The target was a START domain-containing protein from Paraperlucidibaca.

Target sequence: MASLRTLNKSMCSRLMVMAAALLLAFGAQADGWALKKTDKERDIRVYQRAHSGSQFDDIYAVTVLEGGPARIEAILTDASAMPEWLARVTQAKVISRKKDAAIIYLRYVLPYPFRPRDAVLLSRRTKTSEGIVIEAEAVAEKYPLQKDVVRMLGAKSRWKVTTVDAHRVKVELWGSGEPGGLIPAMLYNYNVADDAVQTLKQLRRMALREKYVKAESKVEQSN

Starting minibinder: MEDDEFSRAFNEYSDKPVEERFAGLPPESLQRLFERMGRRIIERGINFFRITREQYDEVMREIV

This is the structural model for those sequences.
């Protein structure tokens, strides 16, 4: 039997590279996550899995980019900018705000013939030694129903932002949602990973804006 | 009967949101209709979130 070391030294160098890639995907697969989309140029990966008790799948998306946690935090907490980068969001409004929590209203466009959806989210920020976590969940009753819009009752998200090294930050997104109405789960599940890729592509674009670079520099000067 | 109801609702008025056009149909019937729509959209390779009105109308004519 060829040892692992013997495999690496000959034909198995190629097999070990593939095996290493499989091990990364296998770890994600072991949690029920299946890789659905990649954008290799931008280091974006999106995984998908069934959500217990729902027809609508969960997503997990990850990217590593230049910058630090303060820059990403500035983007994630800038509600007025959300329509510029969150896929399908056309309106974002802060309903109320406290030190580390906010109630936020989001409106999403859907294609003809479906009505727009909206969500009311309780968003909470937690500082960690390596960055931040921002978690949100639907609190549909905390803002009046809007005319001709379908209110989403089940939505959750988590953003985890961690330092990789002096120049790089890792951004992870977990999301689930119940779009409501007559949206076919099959169509939602078939297309949701594309929205996650688009969201991370646009997040990476937002991270280059002077506004957020300056926000990061200000925090660094204060330290 | 179920197909007849869907064909009639589809043909009577197409400018209303789907939630209004089919509001009188049983929930299971609507679920099956939209599952058929979803399957055909995927079979055609259409990106649902970028579907045009023309693509939607063609798909619906194919399944009702």
């Amino acid at each position: 039997m060829a040892s692992l070391r013997t495999l690496n030294k000959s034909m198995c160098s190629r097999l070990m590279v593939m095996a290493a890639a499989l091990l990364l995907a296998f770890g994600a697969q072991a949690d029920g996550w299946a890789l659905k989309k990649t954008d290799k140029e931008r280091d974006i990966r999106v995984y998908q899995r069934a959500h217990s008790g729902s027809q609508f799948d969960d997503i997990y998306a990850v990217t590593v980019l230049e910058g630090g946690p303060a820059r990403i935090e500035a983007i994630l907490t800038d509600a007025s900018a959300m329509p510029e980068w969150l896929a399908r969001v056309t309106q974002a409004k802060v309903i109320s705000r406290k030190k580390d929590a906010a109630i936020i209203y989001l409106r999403y466009v859907l294609p003809y013939p479906f009505r727009p959806r909206d969500a009311v989210l309780l968003s909470r920020r937690t500082k960690t030694s390596e960055g931040i976590v921002i978690e949100a969940e639907a609190v549909a009753e905390k803002y009046p129903l809007q005319k001709d819009v379908v209110r989403m009752l089940g939505a959750k998200s988590r953003w985890k932002v961690t330092t990789v090294d002096a120049h790089r930050v890792k951004v992870e997104l977990w999301g689930s949602g119940e779009p409501g109405g007559l949206i076919p789960a099959m169509l939602y599940n078939y297309n949701v990973a594309d929205d996650a890729v688009q969201t991370l592509k646009q997040l990476r674009r937002m991270a280059l804006r002077e506004k957020y670079v300056k926000a990061e520099s200000k925090v660094e000067q204060s330290n | 009967m179920e197909d007849d109801e869907f064909s009639r609702a589809f043909n009577e008025y197409s400018d209303k949101p789907v939630e209004e056009r089919f509001a009188g149909l049983p929930p299971e019937s609507l679920q099956r209709l939209f599952e058929r729509m979803g399957r055909r959209i995927i079979e055609r390779g259409i990106n649902f979130f970028r579907i045009t009105r023309e693509q939607y109308d063609e798909v619906m004519r194919e399944i009702v």

All structures and binding effects described here were computed, and none was measured.

Carrying glutamine in place of Phe34, in its third helix, the binder was unchanged in predicted binding relative to the starting design, the first incumbent. Neither could be placed reliably on the target, so no contacts were available to compare.

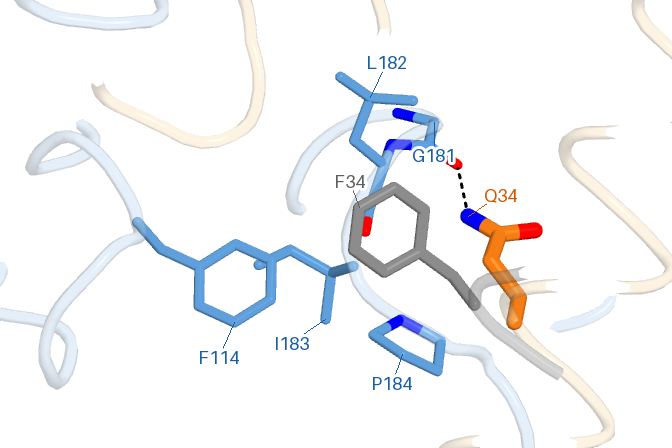
Glutamine in place of Phe34 near target Phe114, Leu182 and Pro184, with the old side chain gray, the new one orange and target residues blue. Here and below, any dashes link polar atoms that lie close in one sampled model; the text goes by what most predictions agree on, which may be fewer bonds.

Carrying leucine in place of Phe34 and tyrosine in place of the loop residue Phe48, the design was predicted to be a weaker binder than the incumbent. Its position remained uncertain, leaving the decline unexplained.

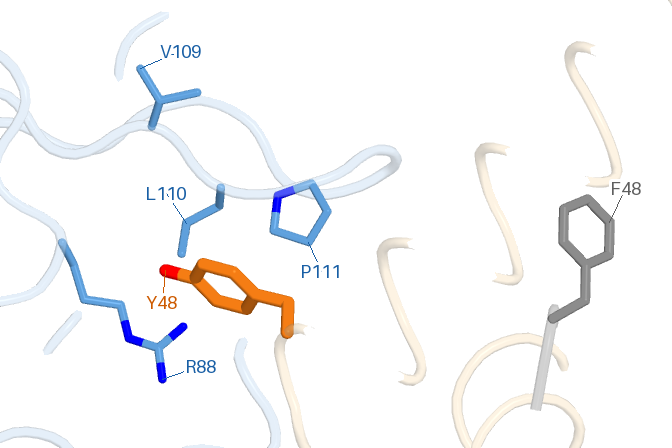
Tyrosine in place of Phe48 near target Arg88, Leu110 and Pro111, with the old binder laid onto the new pose.

The variant with isoleucine in place of Arg39, methionine in place of Phe48, and leucines in place of Phe49 and Arg53 showed reduced predicted binding. It lacked both aromatic rings of the loop and two helical positive charges, but no dependable model showed which mattered.

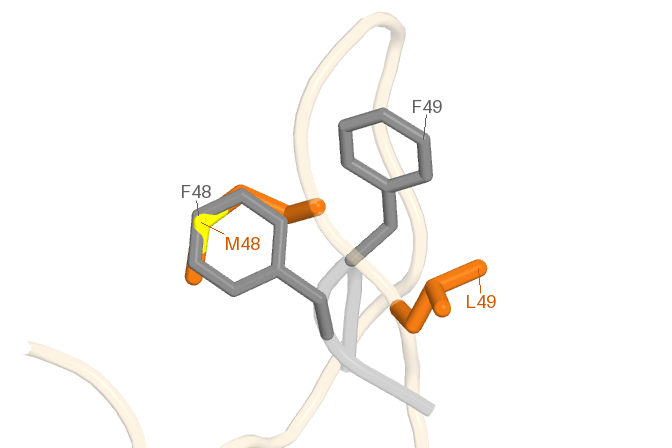
Leucine in place of Phe49 and methionine in place of Phe48, with the old binder laid onto the new pose.

With leucines in place of Phe48 and Ile51, both in that loop, the binder was impaired in modelled binding. Its placement was again unresolved, although every setback so far had involved replacing Phe48.

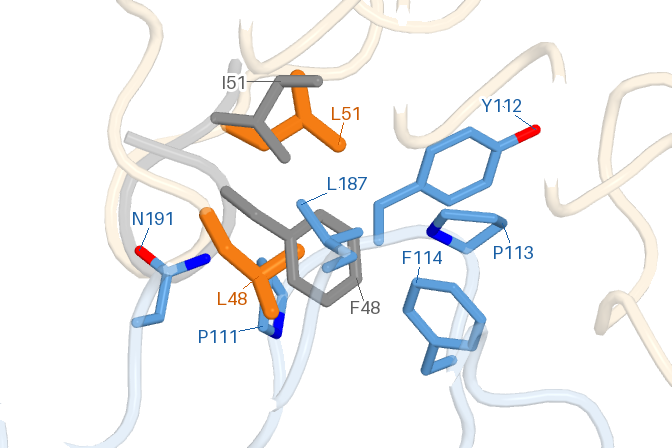
Leucines in place of Phe48 and Ile51 near target Pro111, Phe114 and Leu187.

Given valine in place of Glu19 and tryptophan in place of Leu30, in the second and third helices, the design was expected to bind much like the incumbent. The added hydrophobic surface brought no settled binding mode, and the starting design stayed.

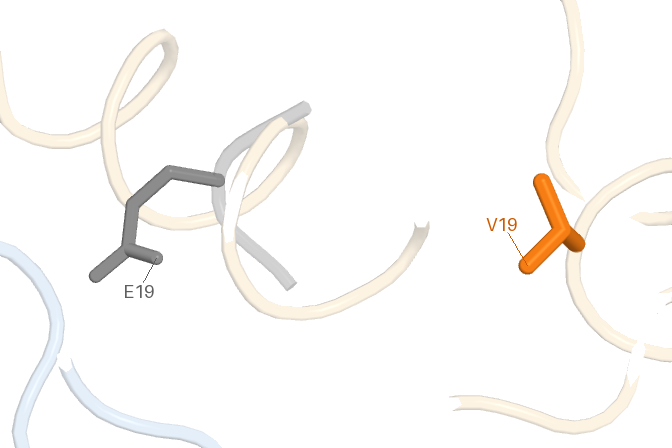
Valine in place of Glu19, with the old binder laid onto the new pose.

The variant with alanine in place of Gly38 and methionine in place of Ile51 showed improved predicted binding and became the incumbent. A well-defined complex now emerged. Ala38, in the third helix, rested against target Met186 and Leu187, while Met51 reached target Pro111 from the loop. Alanine may have steadied the helix while offering a methyl group to a nonpolar surface, but neither change was tested alone.

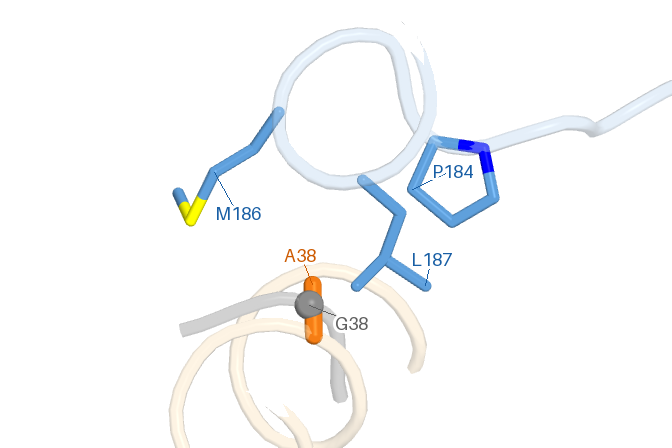
Alanine in place of Gly38 beside target Pro184, Met186 and Leu187.

Carrying histidine in place of Phe49, the binder was impaired in predicted binding relative to the incumbent. The phenylalanine had lain against target Arg88, Leu110, Asn191 and Asp195. Histidine formed hydrogen bonds to Arg88 but lost Leu110, suggesting that a larger nonpolar ring was worth more here than polar pairing.

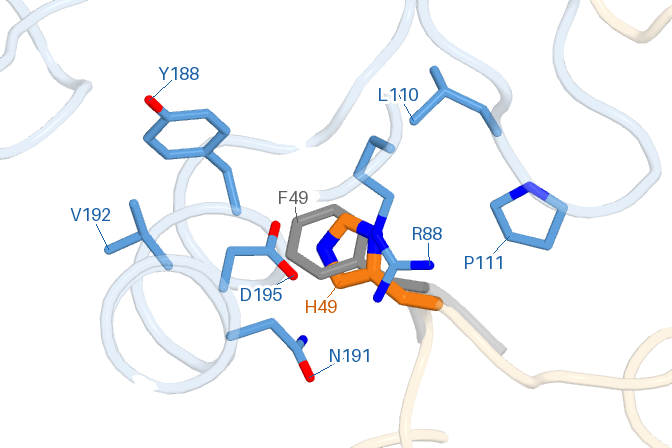
Histidine in place of Phe49 among target Arg88, Leu110, Asn191 and Asp195.

With glutamate in place of Lys16, isoleucine in place of Ala38, phenylalanine in place of Ile42 and lysine in place of Phe49, the design was predicted to be a far weaker binder. The complex lost its definition. Ala38 and Ile42 had both met target Met186 and Leu187, where extra bulk may have caused crowding, and Lys49 could have been repelled by target Arg88. No single cause was isolated.

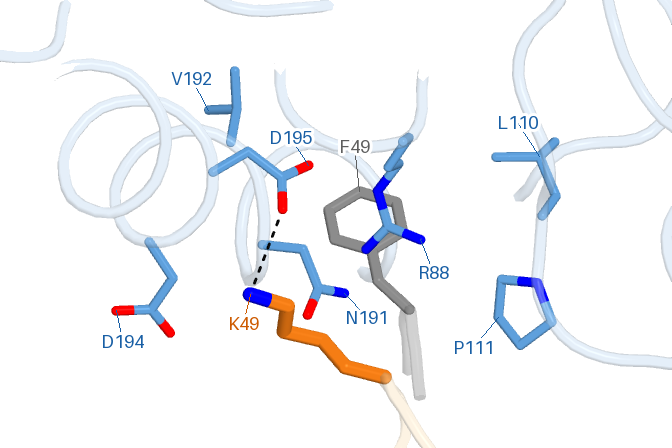
Lysine in place of Phe49 near target Arg88, Leu110 and Asp195.

The variant with alanine in place of Val18, in the second helix, showed improved computed binding and took over as incumbent. Valine had touched target Pro113, Phe114 and Leu182. Alanine gave up Leu182 but gained a backbone-to-backbone hydrogen bond with Pro113, and neighbouring Glu19 bonded to the backbone of target Arg115. The smaller side chain probably let the helix sit closer to this target loop.

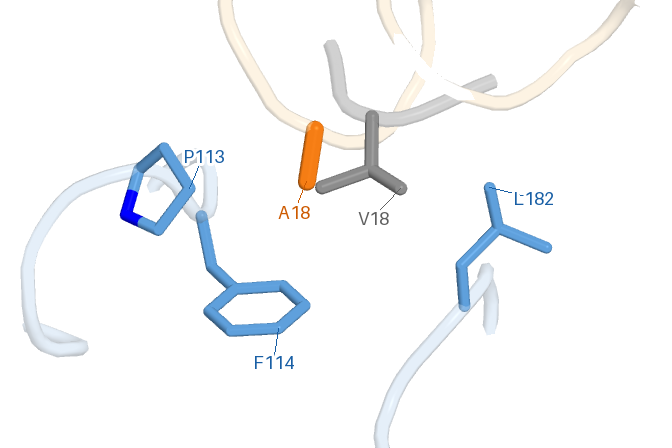
Alanine in place of Val18 beside target Pro113, Phe114 and Leu182.

Carrying isoleucine in place of Phe48 and threonine in place of Phe49, the binder was severely impaired in modelled binding and could no longer be placed with confidence. Phe48 had nestled against target Pro111, Phe114 and Leu187, and Phe49 against a patch including Leu110, Tyr188 and Val192. Shorter, branched side chains presumably could not cover the same ground.

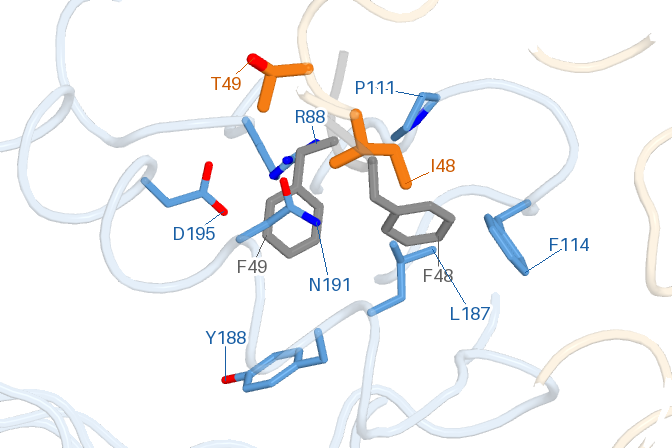
Isoleucine in place of Phe48 and threonine in place of Phe49 near target Arg88, Pro111, Phe114 and Leu187.

With aspartate in place of Glu20, tryptophan in place of Phe34, methionine in place of Phe49 and glutamate in place of Asp57, the design was expected to bind far more weakly than the incumbent. Asp20 kept the salt bridge to target Arg115, Trp34 added contact with target Phe114, and position 57 still only grazed target Tyr112. Met49, however, lost target Leu110, Tyr188, Val192 and Asp195, making it the likeliest, though unproven, cause.

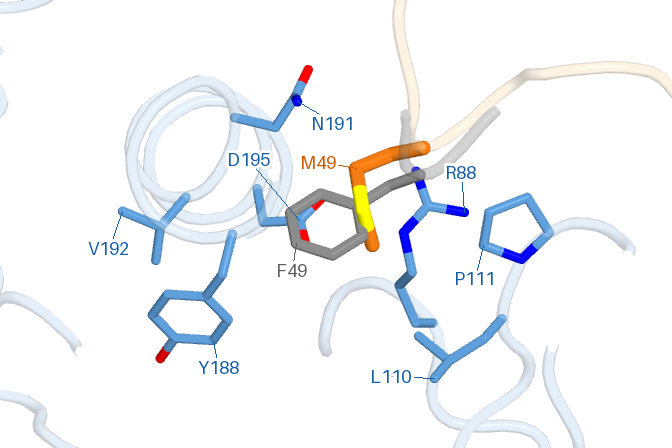
Methionine in place of Phe49 among target Arg88, Leu110, Tyr188 and Val192.

The variant with glutamine in place of Ser14 and lysine in place of Arg21 showed reduced predicted binding. Both original residues had formed hydrogen bonds with target Tyr112, and Arg21 had also leaned on Pro113. Gln14 made no lasting contact and Lys21 merely brushed Tyr112. Lysine's charge may have been a poor substitute for arginine's broad, hydrogen-bonding tip, though the two changes were not separated.

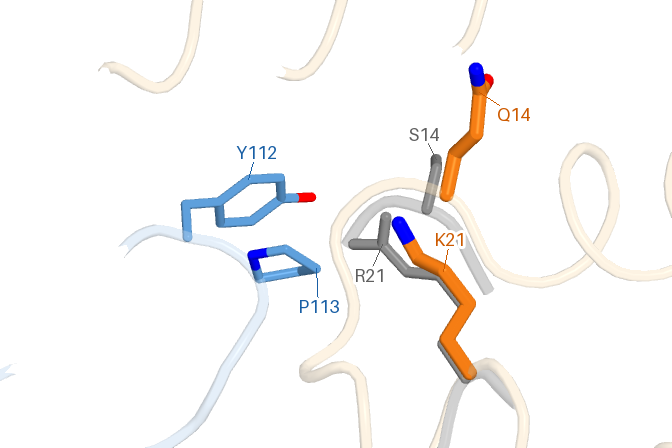
Glutamine in place of Ser14 and lysine in place of Arg21 near target Tyr112 and Pro113.

Carrying arginine in place of Ser7, the binder was essentially unchanged in computed binding. Neither side chain engaged the target from this position in the first helix, and the incumbent stayed.

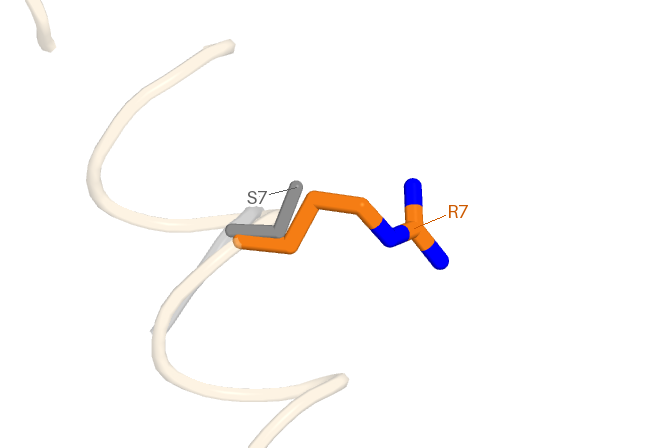
Arginine in place of Ser7, with no target residue close enough to be drawn.

With lysine in place of Phe34, the design was predicted to be a stronger binder, and it became the incumbent. Lysine kept the ring's contacts with target Leu182 and Pro184 and added a hydrogen bond to the backbone of Gly181. Binder Glu19 and Leu30 also reached Leu182, and Phe48 met target Ile183. A long carbon chain ending in a hydrogen-bond donor apparently suited this loop. Glutamine, also a donor, had not helped, but it was shorter and had been tried in a design with no defined placement.

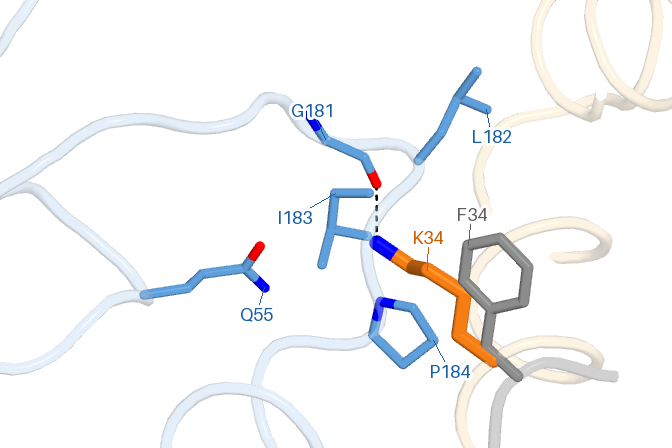
Lysine in place of Phe34 beside target Gly181, Leu182 and Pro184.

The variant with leucines in place of Phe48 and Phe49 showed greatly reduced predicted binding and had no reliable placement. The rings had spanned the target surface from Leu110 and Phe114 to Leu187 and Tyr188, with the Phe48 backbone bonded to Asn191. Leucine is also nonpolar, so the size and flat shape of the rings probably mattered.

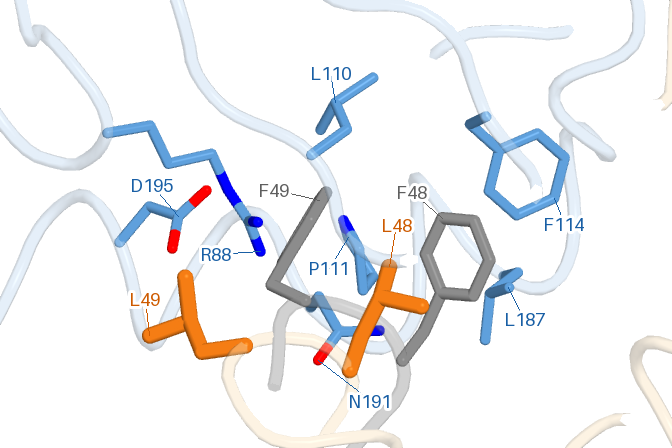
Leucines in place of Phe48 and Phe49 near target Leu110, Phe114, Leu187 and Asn191.

Carrying histidine in place of Phe10, isoleucine in place of Glu20, tyrosine in place of Phe22 and aspartate in place of Glu35, the binder was improved in modelled binding and replaced the incumbent. Ile20 stayed against target Arg115 without the salt bridge, Tyr22 came lightly into touch with target Leu182, and positions 10 and 35 remained clear of the target. Binder Glu19 gained target Phe114, while Ser14 lost its bond to target Tyr112. These shifts did not clearly explain the gain.

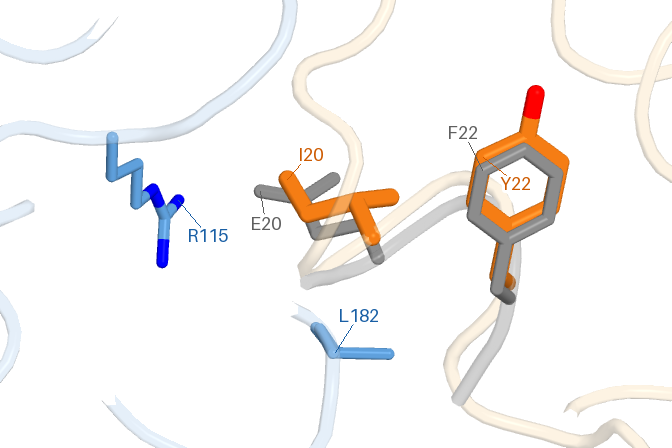
Isoleucine in place of Glu20 and tyrosine in place of Phe22 near target Arg115 and Leu182.

With leucine in place of the loop residue Lys16, the design was expected to bind more weakly than the incumbent. Lysine had only skimmed target Pro113, leucine made no stable contact, and binder Phe49 lost target Val192. The contacts offered little explanation, so the effect may have been indirect.

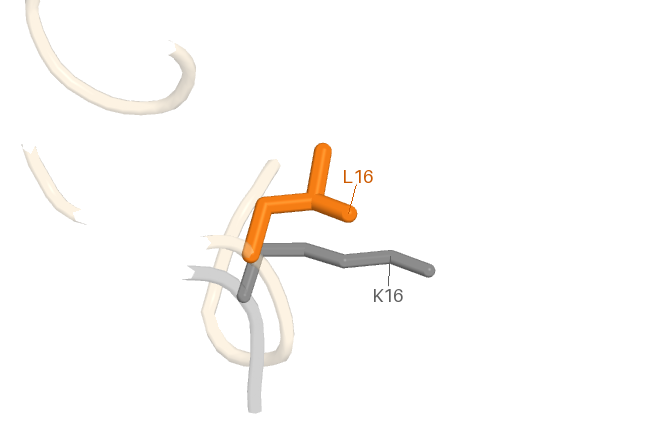
Leucine in place of Lys16, with no target residue close enough to be drawn.

The best design carried His10, Ala18, Ile20, Tyr22, Lys34, Asp35, Ala38 and Met51. It had a confidently modelled interface and far better predicted binding than the start.

Final sequence: MEDDEFSRAHNEYSDKPAEIRYAGLPPESLQRLKDRMARRIIERGINFFRMTREQYDEVMREIV

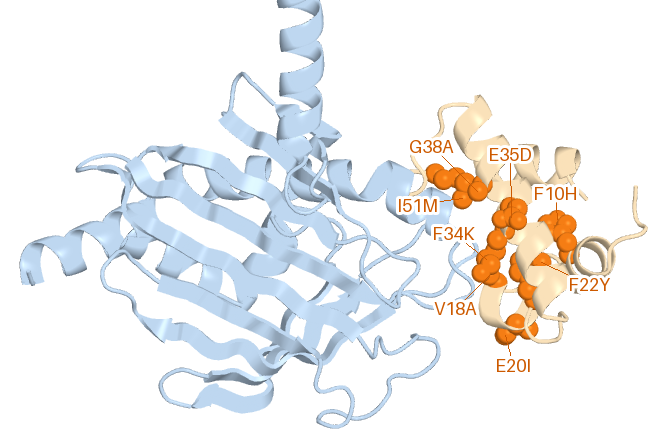
The whole final complex, with the target pale blue, the binder pale orange and side chains that differ from the start as orange spheres.

The predictions favored phenylalanines at binder positions 48 and 49, covering the target surface around Leu110, Pro111, Phe114, Leu187 and Tyr188. Every variant that replaced either fared worse, although only position 49 was changed alone. They also favored a small residue at 18, allowing backbone pairing with target Pro113, and lysine at 34, reaching the backbone of target Gly181.

With less direct evidence, they supported Ala38 and Ile42 against target Met186 and Leu187, Met51 against Pro111, and Arg21 bonded to Tyr112. Binder Glu19 tied into target Arg115 and Arg117, whereas the salt bridge from position 20 appeared dispensable. The changes to avoid, on these predictions, were smaller or polar replacements for the paired rings, leucine at 16 and, tentatively, extra bulk at 38 and 42.